The site on this bacterial RidA family protein poses a problem of mixed chemistry: its strands present aliphatic and aromatic side chains alongside serine and threonine hydroxyls, with an arginine and a proline-rich loop nearby. A binder has to cover the nonpolar surface without stranding polar groups. All structures and binding effects here are inferred by computation, and none has been observed.

Target sequence: MTIFTAIHPAGHSRPIGKYSPAVAVPIGAGRRLLFISGQVATDAGGAVLAPGDARAQTEIIFERLTSILHTAGGDLSALVSVVIYLRDIADFPAVSAVRNRVLAAPPPASTLVQVASLAEAGCVVEISGVAVIGEDGERG

Starting minibinder, built on four strands: MRLLVRVVQTFIVLDKNGNPVRVLEIIDFYEDDDPDYVDVKVEVFDMNGEELFTKEQRVKVKR

Co-folded model of the target and the binder:
């Protein structure tokens, strides 16, 4: 028996490989935790968008997070924690400016770390997160 | 206050000198008196167990 539900956003590629864009785990009383895989600024074919541009990549990533959350029945306000992975800490002001613009109050906890590399050359930002959502897909 | 779920995450990253640094994040989800809400506490610690920050929020769960 599977203890989680995979979330596949409409209009995105549907990965069949070894990971899901997000998974939802029930926590009782019609509520679920949503664990969101690290999002990067790539298109459906895996090509890097806006290579090296942390501001533009962050904007794209938040669009992807929004789509994942909407598919799960929530929105960005459901986020409780995000982790931001940067190739270069000098990009923090650009990433922070986008984050502060798109996230509503109260914003999620935000942890930012510099990493030695991201999986795709040209990706300079990756963001993962945890959210709390309802069970909108249930019909009773 | 009733704890629903504790999520524990740890990150190991390299600092500016190339040394590994561990960060521990604990996310506690608590039952709220209003079933439309969940109370959330996020605590982040360094490798010495010192708290780097704490954030608490009351999150409305969209139905």
């Amino acid at each position: 028996m599977t203890i989680f539900t995979a979330i596949h956003p409409a209009g995105h590629s549907r990965p069949i490989g070894k990971y899901s864009p997000a998974v939802a785990v029930p926590i009782g009383a019609g509520r679920r935790l949503l664990f969101i895989s690290g999002q990067v600024a790539t298109d459906a074919g895996g090509a890097v968008l806006a290579p090296g541009d942390a501001r533009a990549q962050t904007e794209i990533i938040f669009e992807r997070l929004t789509s994942i959350l909407h598919t799960a029945g929530g929105d960005l306000s459901a986020l409780v924690s995000v982790v931001i992975y940067l190739r270069d800490i000098a990009d923090f002001p650009a990433v922070s400016a986008v984050r502060n613009r798109v996230l509503a109050a109260p914003p999620p906890a935000s942890t930012l770390v510099q990493v030695a590399s991201l999986a795709e050359a040209g990706c300079v930002v990756e963001i993962s997160g945890v959210a709390v959502i309802g069970e909108d897909g249930e019909r009773g | 206050m009733r704890l629903l779920v504790r999520v524990v995450q740890t990150f190991i990253v390299l600092d500016k000198n190339g040394n590994p640094v561990r960060v521990l994040e604990i996310i506690d989800f608590y039952e709220d008196d209003d079933p439309d809400y969940v109370d959330v506490k996020v605590e982040v610690f360094d490798m010495n167990g010192e708290e780097l920050f704490t954030k608490e929020q009351r999150v409305k769960v969209k139905r």

Each candidate is compared with the template, the best design up to that point. Replacements are always in the binder.

The first candidate is p.Val38Glu, in the third strand, where valine rests against the target's Arg31. It appears to impair binding in the model, and no reliable pose emerges. Glutamate might seem a natural partner for arginine, but this position probably needs nonpolar contact more than a charge.

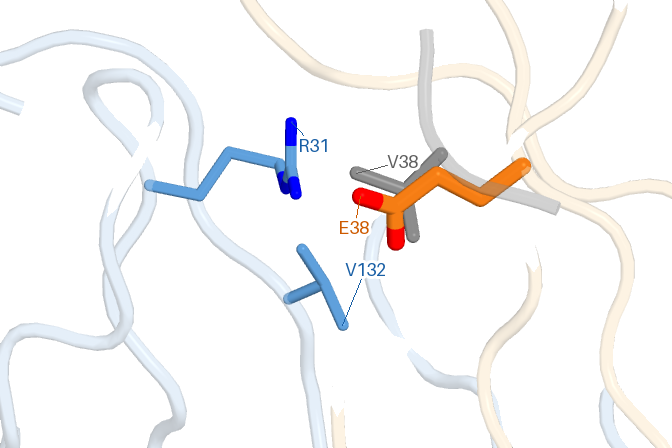
The p.Val38Glu replacement near target Arg31 and Val132, with the old side chain gray, the new one orange and target residues blue. Throughout, dashed lines are the polar contacts of just the one model drawn; the text counts only contacts that most of the models share.

In the second strand, p.Glu25Pro replaces a glutamate that hydrogen-bonds to target Ser81. The predicted change in binding is a decrease, with no dependable placement. Proline cannot make that side-chain bond and lacks the backbone NH used in strand pairing, so both interface and fold may suffer.

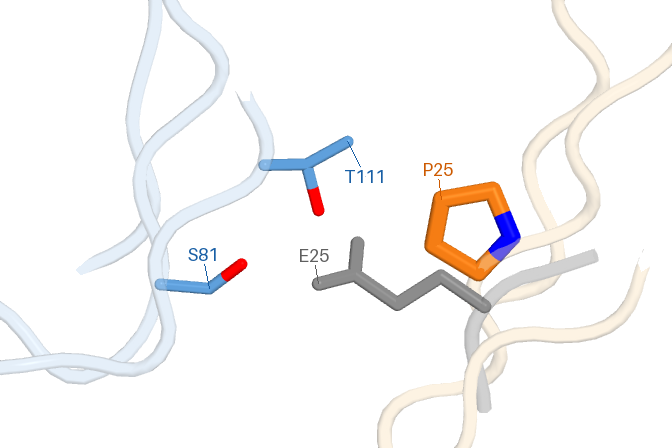
Position 25 in p.Glu25Pro, with target Ser81 and Thr111.

Next comes p.Val13Thr + p.Phe53Gln + p.Lys55Val. In the first strand, Val13 contacts target Val113. In the fourth, Phe53 and Lys55 both touch target Ala109, and the lysine also meets Pro108 and bonds to the Pro107 backbone. After these replacements, predicted affinity is higher, and the candidate becomes the template.

Thr13 now hydrogen-bonds to the target backbone at Leu112 and Gln53 at Ser110, while Gln53 and Val55 keep the Ala109 contact. Binder Leu4, Leu14 and Pro35 pick up target Ile27, Ile89 and the Arg31 region, respectively. Salt bridges from binder Glu31 and Lys62 disappear, as does Val7's contact with target Phe35. Satisfying exposed backbone groups plausibly helps, though no one replacement can be credited.

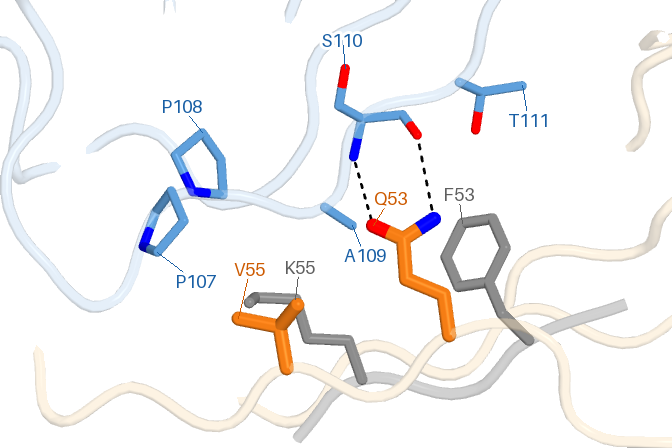
The p.Lys55Val and p.Phe53Gln replacements beside target Pro107 through Thr111.

The loop replacement p.Asp34Leu alters a residue that only grazes target Arg31. It appears to impair modelled binding severely, leaving the pose uncertain. So faint a contact does not explain this; the aspartate may support the binder's own turn.

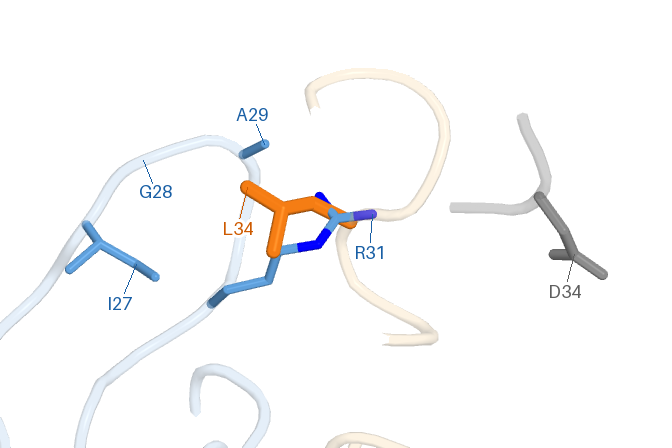
The p.Asp34Leu variant overlaid on the template's pose, near target Ile27, Ala29 and Arg31.

In p.Ile27Leu + p.Phe29His + p.Glu56Asp, the outgoing isoleucine contacts target Val130, the phenylalanine covers target Leu33, Val80 and Val132, and the glutamate brushes target Pro106. The predicted change is a large decrease, without a trustworthy complex. Polar histidine on that hydrophobic patch is a reasonable suspect, but the effects cannot be separated.

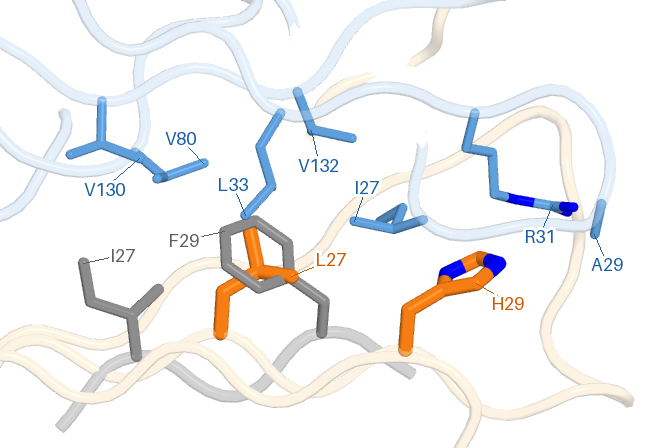
The p.Phe29His and p.Ile27Leu replacements overlaid on the template's pose, near target Leu33, Val80, Val130 and Val132.

Back in the first strand, p.Val5Ala shortens a side chain lying against target Ile27 and Leu33. Predicted affinity is higher afterward, and this becomes the template. Alanine keeps only the Ile27 contact, so added packing is not the explanation. A smaller group may let the surrounding strands seat more comfortably.

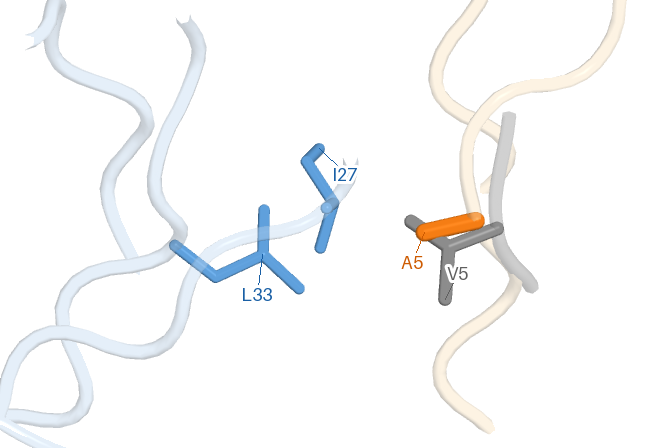
Position 5 in p.Val5Ala, with target Ile27 and Leu33.

Further along that strand, p.Phe11Val removes a ring spanning target Val83, Thr111 and Val113. This appears to impair binding greatly in the prediction. Valine reaches both target valines but misses Thr111. Binder Thr13 shifts from the target's Leu112 backbone to Val113 and the Gln114 backbone, and Leu14 leaves target Ile89. The ring probably helps hold this whole stretch in place.

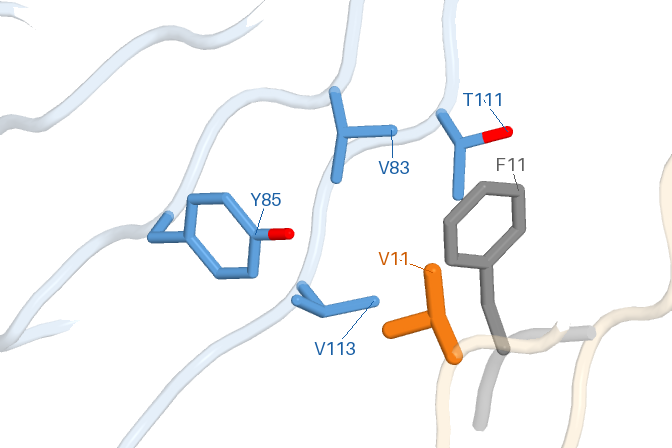
The p.Phe11Val replacement facing target Val83, Tyr85, Thr111 and Val113.

The candidate p.Val7Thr + p.Ile27Val + p.Asp36Val alters a valine touching target Phe35, an isoleucine on target Val80 and Val130, and a loop aspartate at the fringe of target Arg31. The computed change is a steep decrease, and no convincing pose is found. Weaker hydrophobic coverage or a disturbed loop could each be responsible.

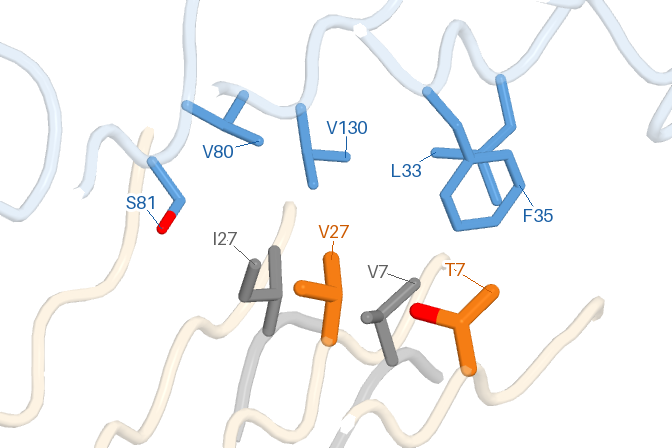
The p.Val7Thr and p.Ile27Val replacements near target Leu33, Phe35, Val80 and Val130.

With p.Phe11Val + p.Phe29Ala + p.Asp36Glu, the rings over the target's Val83 and Val80 patches are replaced, along with the aspartate skirting target Arg31. Predicted affinity is much lower. Val11 retains only target Val83, Ala29 scarcely reaches target Ile27, and Glu36 remains marginal. Binder Thr13, Leu14 and Val59 also lose contacts. Since p.Phe11Val is costly alone, the share due to the other replacements is unknown.

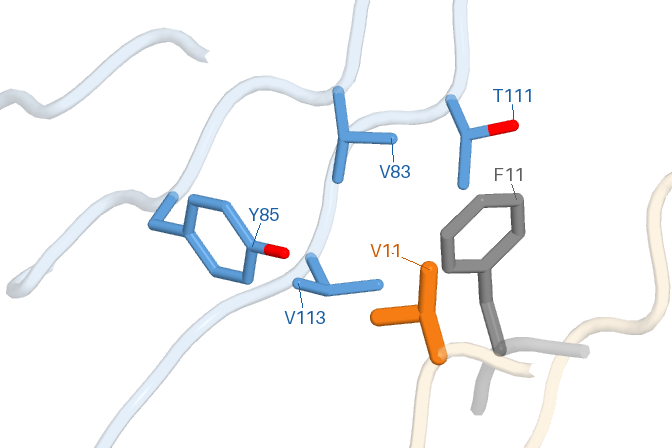
The p.Phe11Val replacement in this combination, with target Val83, Tyr85, Thr111 and Val113.

In the fourth strand, p.Gln57Glu changes an amide that bonds to the target's Leu79 backbone and lies against Val80 and Pro106. It appears to weaken modelled binding sharply. Of those contacts glutamate keeps only Pro106, and binder Val42, Gln53 and Val59 lose contacts too. The likely cause is that a carboxylate cannot donate a hydrogen bond to backbone carbonyls.

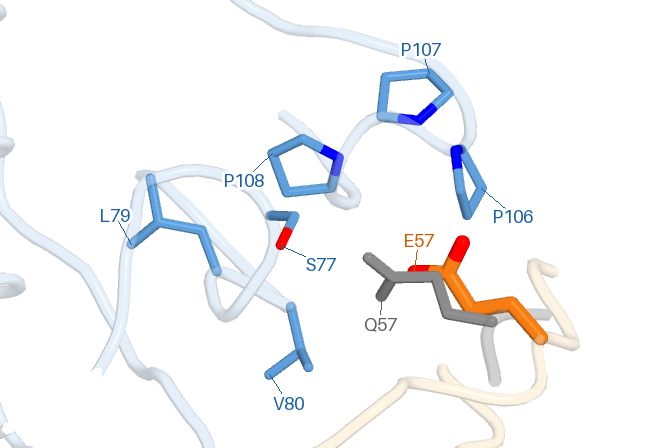
Position 57 in p.Gln57Glu, among target Ser77, Leu79, Val80 and Pro106.

The replacement p.Ala5Lys lengthens the side chain touching target Ile27. The predicted change is a decrease. Lysine preserves that contact, and binder Phe29 and Glu31 gain contacts with target Ile27 and Ala29, respectively. These do not explain the decline, but a long, charged group may fit this nonpolar spot poorly.

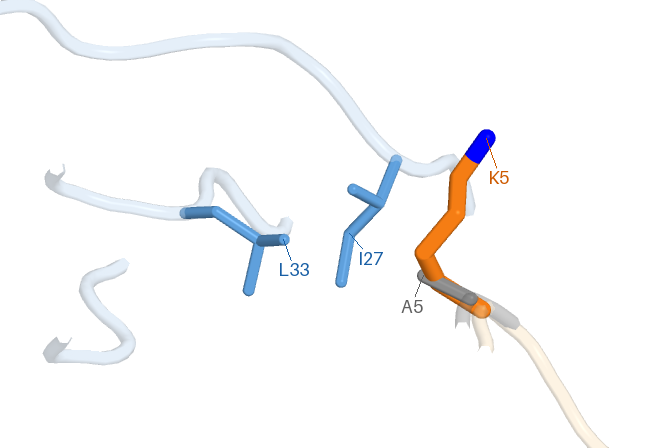
The p.Ala5Lys replacement beside target Ile27 and Leu33.

Next is p.Val42Ile + p.Gln57His + p.Val61Phe. Val42 sits on target Val80 and Ala109, Gln57 bonds to the target's Leu79 backbone, and Val61, near the binder's end, contacts target Arg31 and Val132 through Gly134. Afterward, predicted affinity is far lower and the placement is unresolved. All the new side chains are bulkier, so crowding is plausible, though its source is unclear.

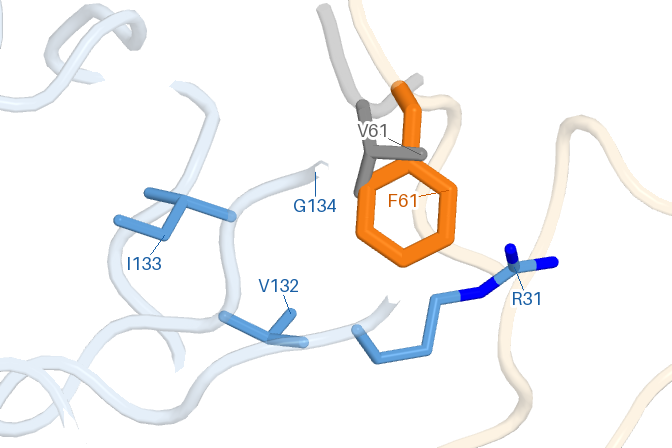
The p.Val61Phe replacement near target Arg31, Val132, Ile133 and Gly134.

The candidate p.Ala5Leu puts a larger hydrophobic group where alanine meets target Ile27. It appears to impair predicted binding severely, and yields no reliable complex. Together with the valine and lysine results, this suggests that hydrophobicity cannot make up for extra bulk here.

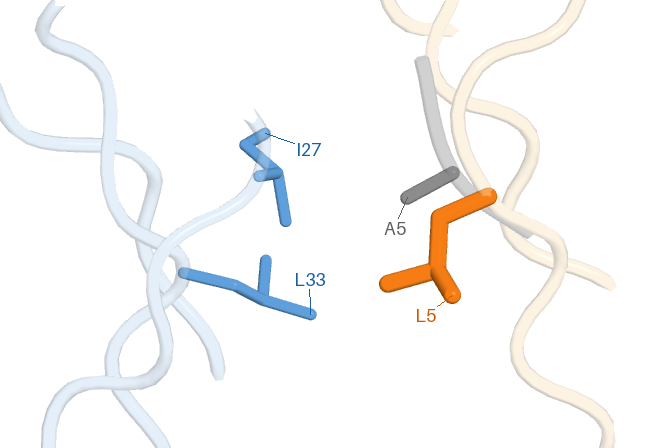
Position 5 in p.Ala5Leu, with target Ile27 and Leu33.

In p.Ile27Ala + p.Val55Pro + p.Gln57Tyr, the original residues contact the target at Val80 and Val130, at Ala109, and at Leu79, Val80 and Pro106, respectively. The predicted change is a large decrease, with no settled pose. Lost packing, a proline within a strand and a bulky ring in place of an amide are all possible causes.

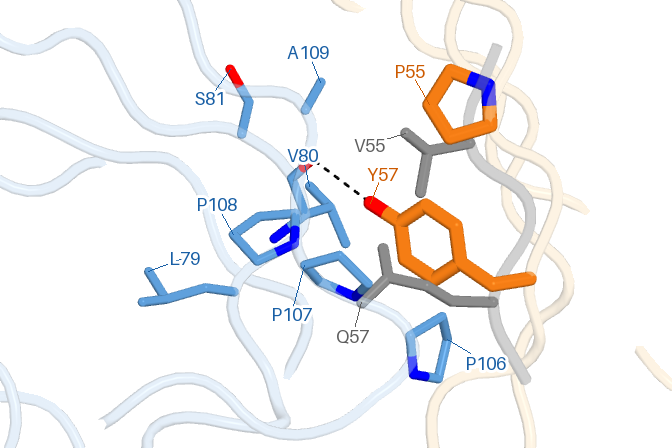
The p.Gln57Tyr and p.Val55Pro replacements near target Leu79, Val80 and Pro106 through Ala109.

The replacement p.Gln53Ile exchanges a glutamine that touches target Ala109 and bonds to the Ser110 backbone. Expected affinity is much lower afterward. Isoleucine makes no persistent target contact, while binder Val42 and Val59 leave target Val80 and Ala78. Glutamine's reach and hydrogen bonding probably help secure this strand.

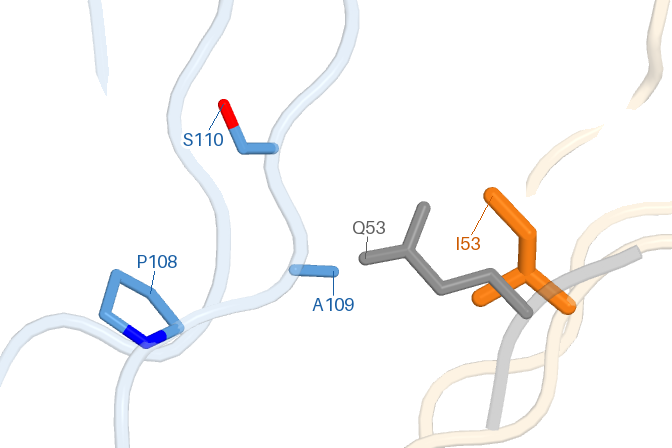
Position 53 in p.Gln53Ile, with target Pro108, Ala109 and Ser110.

In the first strand, p.Leu14Phe enlarges the residue resting on target Ile89. This appears to impair computed binding greatly. Phenylalanine keeps Ile89 and adds target Gln114, so the contacts offer no explanation, though the rigid ring may fit awkwardly.

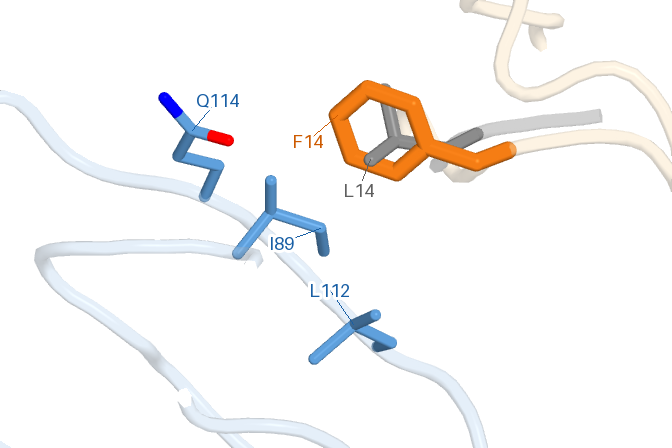
The p.Leu14Phe replacement among target Ile89, Leu112 and Gln114.

With p.Ala5Arg, the methyl group against target Ile27 gives way to a long, basic side chain. The predicted change is a large decrease. Arginine keeps that contact and bonds to the target's Pro26 backbone, and binder Phe29 also reaches target Ile27. The new bond apparently cannot offset the bulk: every larger residue tried here fares worse than alanine, although not in strict order of size.

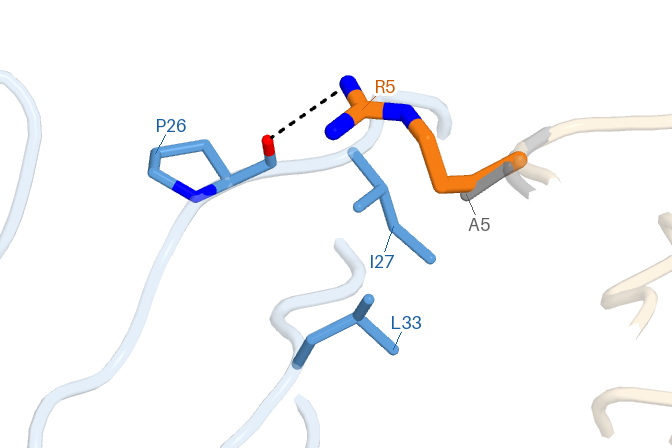
Position 5 in p.Ala5Arg, with target Pro26, Ile27 and Leu33.

The candidate p.Gln57Lys replaces the amide that bonds to the target's Leu79 backbone and touches Val80 and Pro106. After it, predicted affinity is higher, and it becomes the template. Lysine gives up Val80 but still lies against Pro106, and it bonds to the target backbone at Ser77, Leu79 and Pro106. An ammonium group is well suited to clustered carbonyl oxygens, which would also explain the poor result with glutamate.

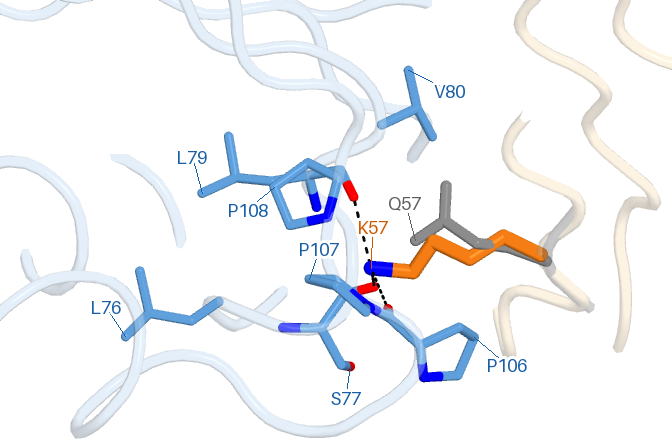
The p.Gln57Lys replacement among target Ser77, Leu79, Val80 and Pro106.

The best design overall carries p.Val5Ala + p.Val13Thr + p.Phe53Gln + p.Lys55Val + p.Gln57Lys. Its predicted binding is far better than that of the starting design, and its interface is modelled with confidence.

Final sequence: MRLLARVVQTFITLDKNGNPVRVLEIIDFYEDDDPDYVDVKVEVFDMNGEELQTVEKRVKVKR

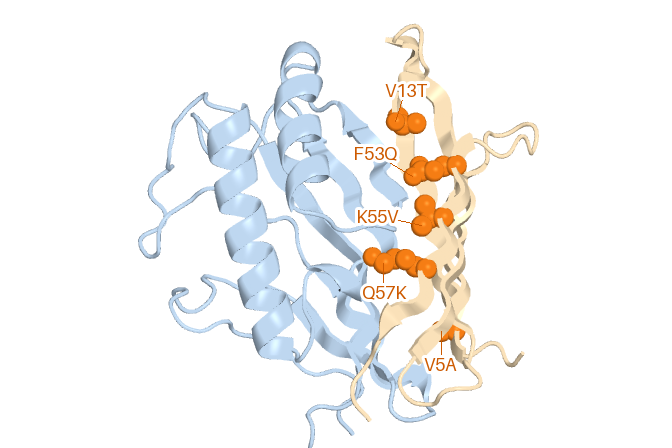
The final complex, with the target pale blue, the binder pale orange and side chains that differ from the start as orange spheres.

For this target, the predictions favor a hydrophobic binder face with well-placed hydrogen bonds to the target's backbone. Single replacements support Phe11 over target Val83 and Thr111, Leu14 on target Ile89, Val38 against target Arg31, and a small Ala5 beside target Ile27. Binder Ile27 and Phe29 cover the patch around target Val80, with Val42, Val55 and Val61 packing nearby, although these positions are varied only in combinations. The favored polar groups are Lys57 at the backbone of target Ser77, Leu79 and Pro106, Gln53 at Ser110, Glu25 at Ser81 and, less certainly, Thr13 at Leu112.

In the binder, the predictions argue against bulk at position 5, a ring at 14, valine in place of the ring at 11, acids at 38 or 57, isoleucine at 53, and proline in the strands. They also favor keeping the loop's Asp34, despite how little of the target it touches.